Designing a minibinder against Naegleria ribosomal protein S8

The binder covers a largely hydrophobic surface of ribosomal protein S8 from Naegleria, where the face of a helix lies beside the exposed edge of a β-strand. The starting design, an 81-residue minibinder, meets it with its first helix and first strand.

Target sequence: MLKLKFPIYFFGTFYSSLKNAIIKKNSTFTVYFSSFNLLLSYFLFKKRYFSNIMIFNLLNRSFIHITLNYHEECSSIVNILSFYSKKNIKTVTVSKLRDLSRLERSSFILSTSRGIFNTSDAIINNVGGVILFEIY

Starting binder sequence: SHEYLKMVIEWPRRPNAQIEITPNMTVMEREEGDEYIVIILLFDDEGNLLRRIHRRAKVKDKEEAKRKALQEAREFMEKYQ

On the binder's helix, Y4 and L5 lie against target Y42, V8 and I9 against target L38, and P12 against target F33 and I55. The binder's strand pairs with the target's through backbone hydrogen bonds, from binder I19 to target I55 and from binder I21 to target I53.

All structures and effects here come from computation, not measurement. Every mutation is in the binder, and each variant is compared with the reference, the best design up to that point.

Variant 1. I21V shortens a strand residue that packs against target F45 and I53. Predicted affinity falls sharply, and no reliable binding pose emerges. Valine suits a strand well, so the likely problem is lost reach toward the target.

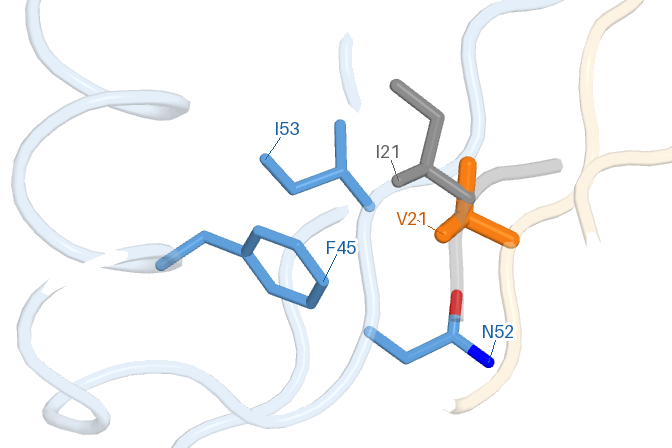
I21V overlaid on the reference pose near target F45, N52 and I53, with the old side chain in gray, the new one in orange and target residues in blue. Here and below, any dashes link polar atoms that lie close in one sampled model; the text follows the consensus of the predictions, so the two can differ.

Variant 2. P23L replaces a loop proline that rests on target F45. Predicted affinity is essentially unchanged. The leucine only grazes target F45 and R48, suggesting that extra bulk finds little to hold here.

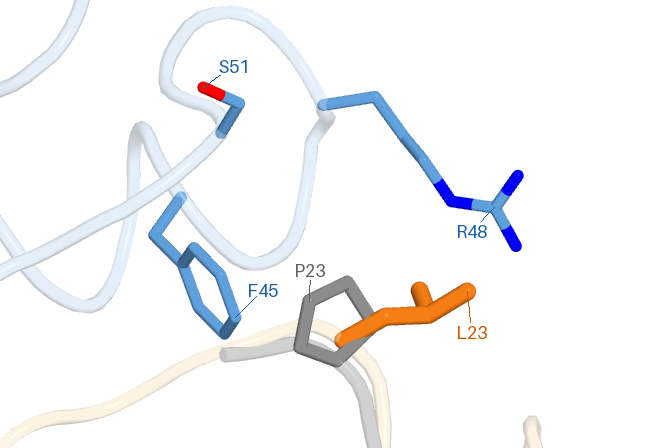
P23L with target F45, R48 and S51.

Variant 3. I9L alters a helix residue touching target L38 and L39, while P23V replaces the proline on F45. The pair is predicted to impair binding severely, leaving the pose uncertain. Both mutations keep hydrophobic character but change shape, and their effects cannot be separated.

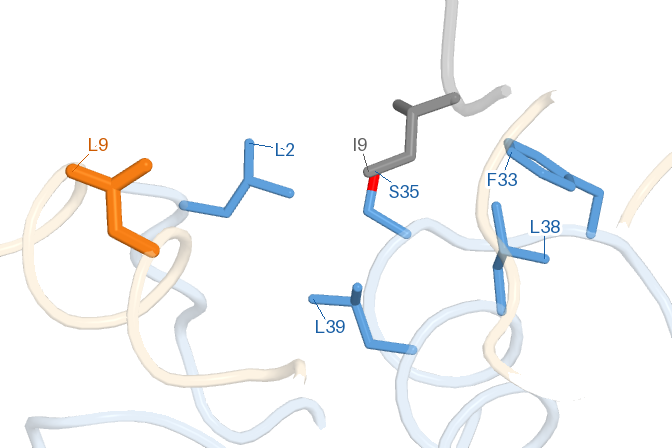
I9L overlaid on the reference pose, with target L2, F33, S35, L38 and L39.

Variant 4. I19F puts an aromatic ring on the strand, where isoleucine packs on target I55 and pairs with its backbone. The variant is predicted to bind far more weakly, with no dependable placement on the target. The ring may be too bulky for the paired strands to stay together.

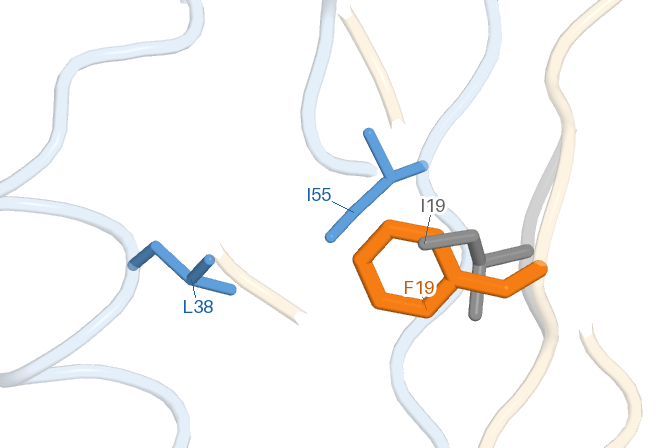
I19F with target L38 and I55.

Variant 5. T22P changes a strand residue in only faint contact with target F45, S51 and N52. This is predicted to destabilize the complex greatly, and no convincing pose remains. Proline lacks an amide hydrogen and restricts the backbone, so it probably distorts the strand beside I21.

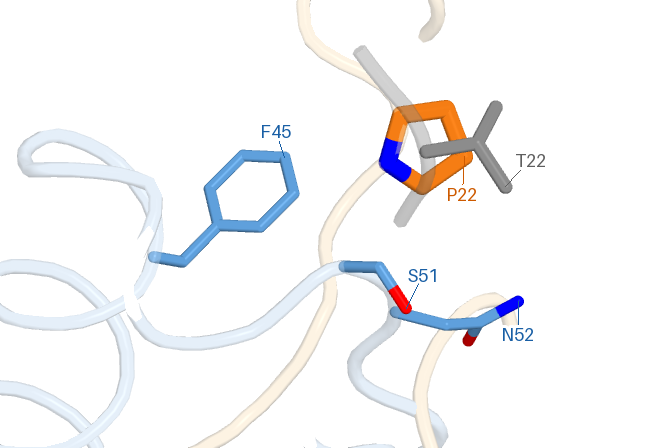
T22P overlaid on the reference pose, with target F45, S51 and N52.

Variant 6. A17L enlarges a strand residue that just brushes target I55, F56 and N57. The mutation is expected to reduce affinity drastically, and the binder has no well-defined pose. Light contact need not mean spare room: alanine may fit because it is small.

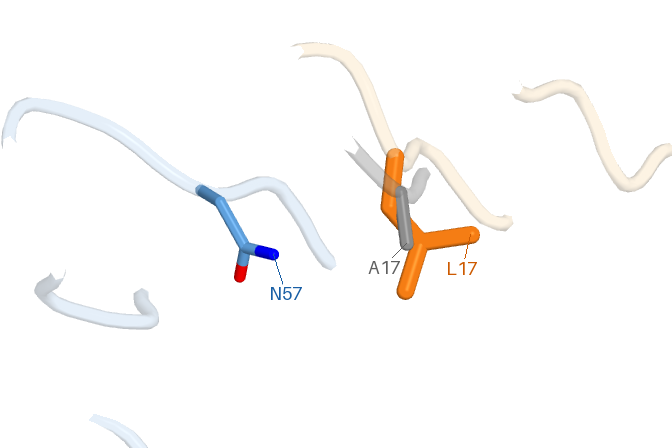
A17L with target N57.

Variant 7. I21A trims the isoleucine on target F45 and I53 to a methyl group. Predicted affinity falls steeply, again without a trustworthy pose. Like valine, alanine can still form backbone hydrogen bonds, which points to lost side-chain packing as the cause.

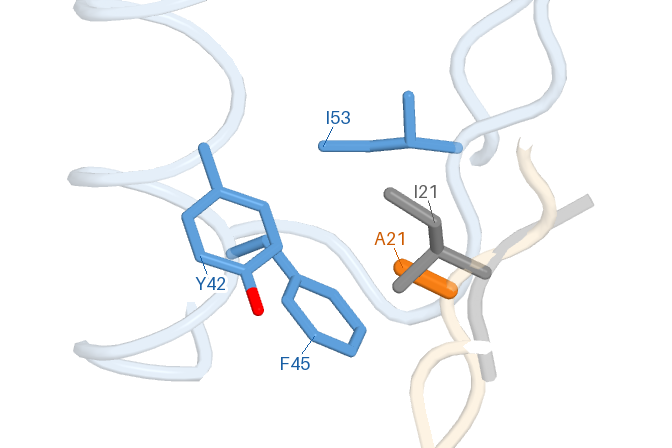
I21A with target Y42, F45 and I53.

Variant 8. I19D and I21A replace both strand isoleucines, which contact target I55, I53 and F45. The variant is predicted to bind much more weakly, and its placement is unresolved. A charge against I55 should be costly, but I21A alone already does comparable damage, so the aspartate's share is unknown.

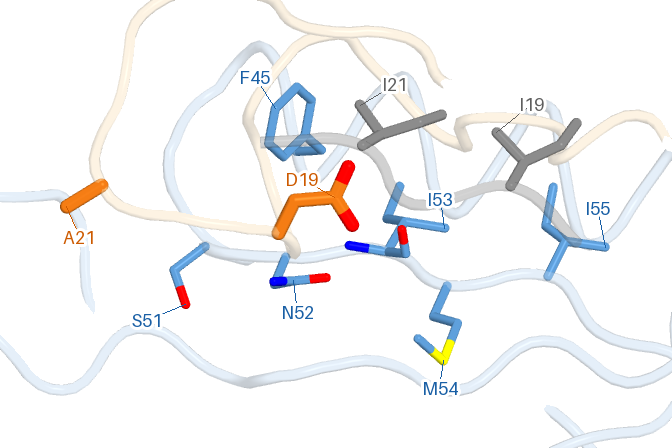
I19D and I21A overlaid on the reference pose, with target F45 and the strand from S51 to I55.

Variant 9. H2Y changes a helix residue with no lasting target contact, and P12W replaces the proline that touches target F33 and I55 and makes a backbone hydrogen bond to N57. Predicted affinity stays about level. Binder Y2 meets target L2, and W12 spreads across target F33, I55, F56, N57 and S62. The backbone bonds from binder positions 12 and 14 to N57 disappear, as does V8's packing on L38, so gains and losses may cancel.

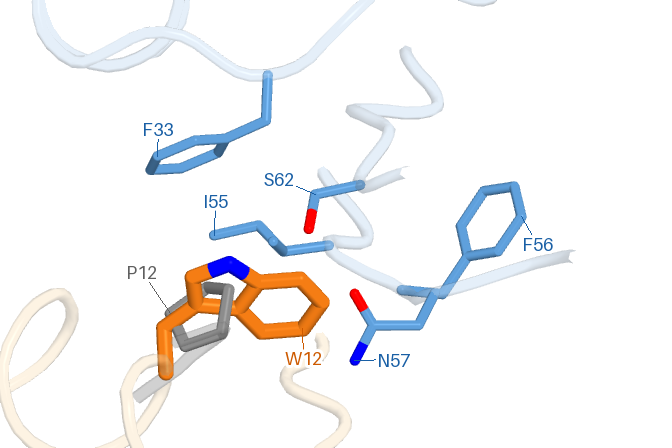
P12W with target F33, I55, F56, N57 and S62.

Variant 10. P12F, made alone, replaces the same proline on target F33, I55 and N57. It is predicted to improve binding and becomes the reference. Phenylalanine reaches the same target residues as tryptophan and gives up the same contacts, so those do not explain the difference. Its smaller, nonpolar ring may simply fit this patch better.

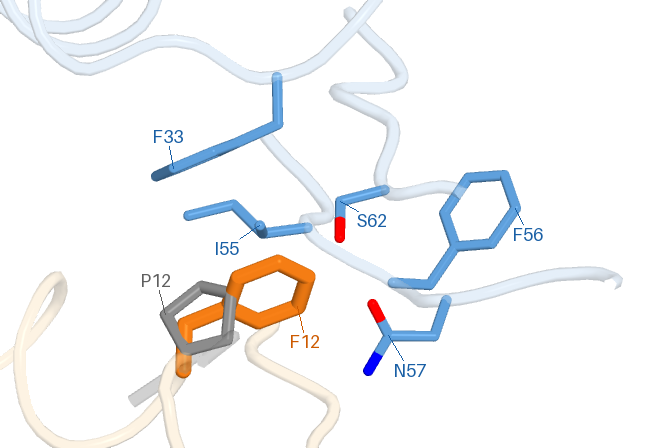
P12F with target F33, I55, F56, N57 and S62.

Variant 11. F12Y adds a hydroxyl to the ring lying on target F33, I55, F56, N57 and S62. This is expected to reduce affinity. Tyrosine keeps F33, I55 and S62 but loses F56 and N57, while binder L5 gains target L2. Accommodating the hydroxyl probably shifts the ring.

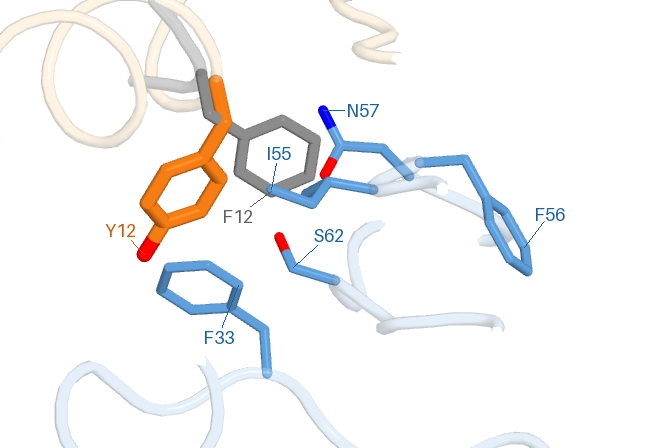
F12Y with target F33, I55, F56, N57 and S62.

Variant 12. I21Q and P23A change two residues that pack on target F45. Together they are predicted to destabilize the complex. Q21 retains F45 and the backbone bond to I53, but A23 only skims F45 and S51. The binder's helix also trades contacts, with L5 leaving target Y42 and F12 leaving F33. Glutamine's length may preserve a pose where valine and alanine do not, though this reference differs and neither mutation is isolated.

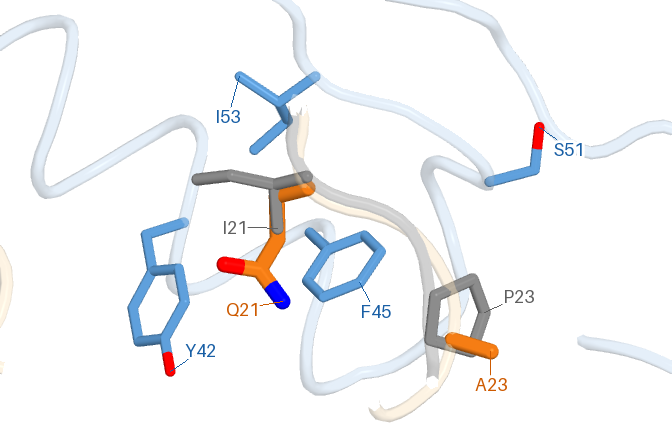
I21Q and P23A with target Y42, F45, S51 and I53.

Variant 13. E20S shortens a strand residue that hydrogen-bonds to target N52 and packs on M54. Predicted affinity falls. Serine makes only glancing contact with target N52, I53 and M54, and is probably too short to cover that side of the strand.

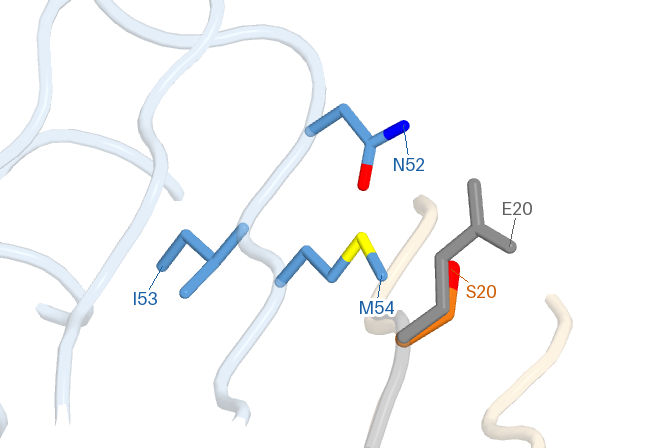
E20S with target N52, I53 and M54.

Variant 14. F12W enlarges the ring on the target patch around F33 and I55, and I19V shortens the strand residue on I55. The combination is predicted to impair binding. Both positions keep their partners, and binder I21 even regains packing on target I53, so the contacts offer no explanation. Either mutation could be responsible.

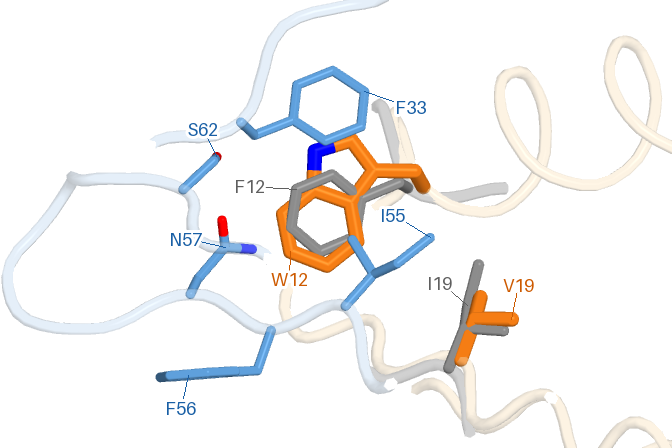
F12W and I19V with target F33, I55, F56, N57 and S62.

Variant 15. R14G removes a loop side chain that now has no steady target contact, and E20L replaces the glutamate on target N52 and M54. The pair is expected to enhance affinity, and both mutations enter the reference. L20 packs on N52 and M54, binder T22 settles against N52, and G14 stays clear of the target. Given the serine result, covering M54 may matter more than the hydrogen bond, although glycine could contribute by freeing the loop.

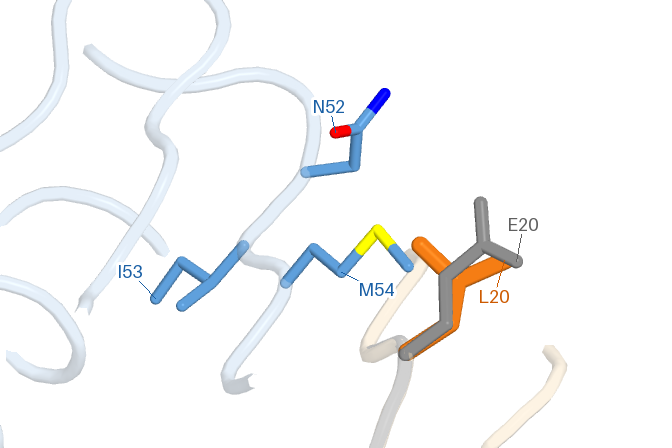
E20L with target N52, I53 and M54.

Variant 16. L5F enlarges a helix residue now nestled among target L38, L39 and Y42. This variant is predicted to bind far more weakly. The ring keeps L38 and L39 and reaches target L2 but loses Y42, suggesting that it cannot sit where leucine does.

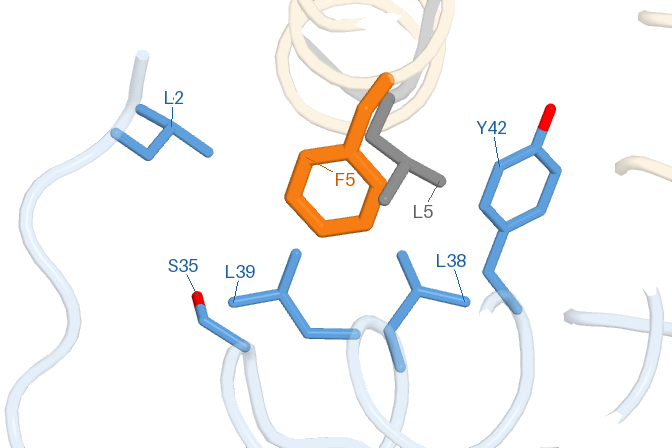
L5F with target L2, S35, L38, L39 and Y42.

Variant 17. V8E introduces a charge at a helix position that lightly touches target L38 and I55. Predicted affinity falls sharply. The glutamate finds no stable partner and the binder shifts, pulling Y4 off target Y42 and L5 off L38 and L39. A carboxylate is probably unfavorable beside this nonpolar surface.

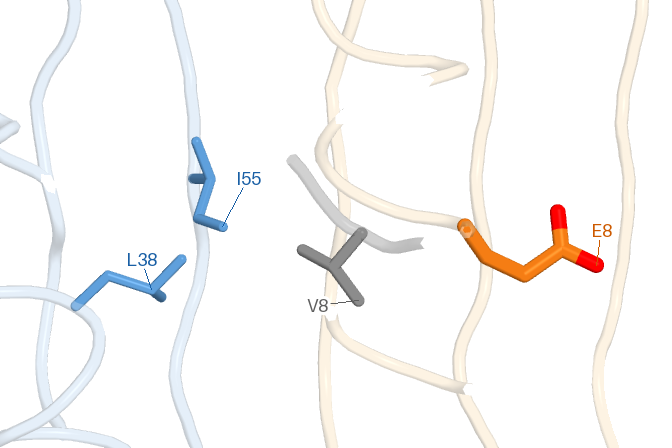
V8E with target L38 and I55.

The best design overall is variant 15, carrying P12F, R14G and E20L. It is predicted to bind far more tightly than the starting design, and its interface is modelled with confidence.

Final binder sequence: SHEYLKMVIEWFRGPNAQILITPNMTVMEREEGDEYIVIILLFDDEGNLLRRIHRRAKVKDKEEAKRKALQEAREFMEKYQ

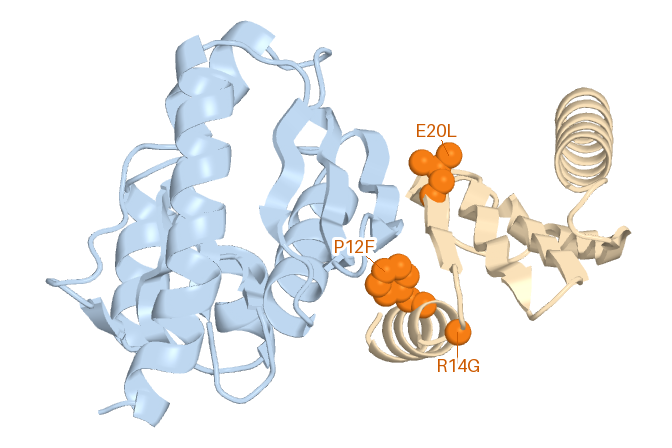
The final complex, with the target in pale blue, the binder in pale orange and the side chains that differ from the start as orange spheres.

The predictions favor a binder that pairs with the target's strand edge and covers the neighboring surface with closely fitted hydrophobic side chains. On the binder's helix, Y4, L5 and I9 cover target L38, L39 and Y42, with leucine preferred to phenylalanine at position 5. Position 12 does best with phenylalanine, spanning target F33, I55, F56, N57 and S62. On the binder's strand, isoleucines at 19 and 21 supply backbone bonds to target I55 and I53 and pack on I55 and F45. Position 20 appears to need enough length to cover target M54, as leucine has in the best design, while position 23 accepts proline or leucine.

The predictions argue against a negative charge at binder position 8, tyrosine at 12, added bulk at 17 or 19, short side chains at 20 or 21, and proline at 22. Even positions that hardly touch the target, such as 8, 17 and 22, can leave little freedom.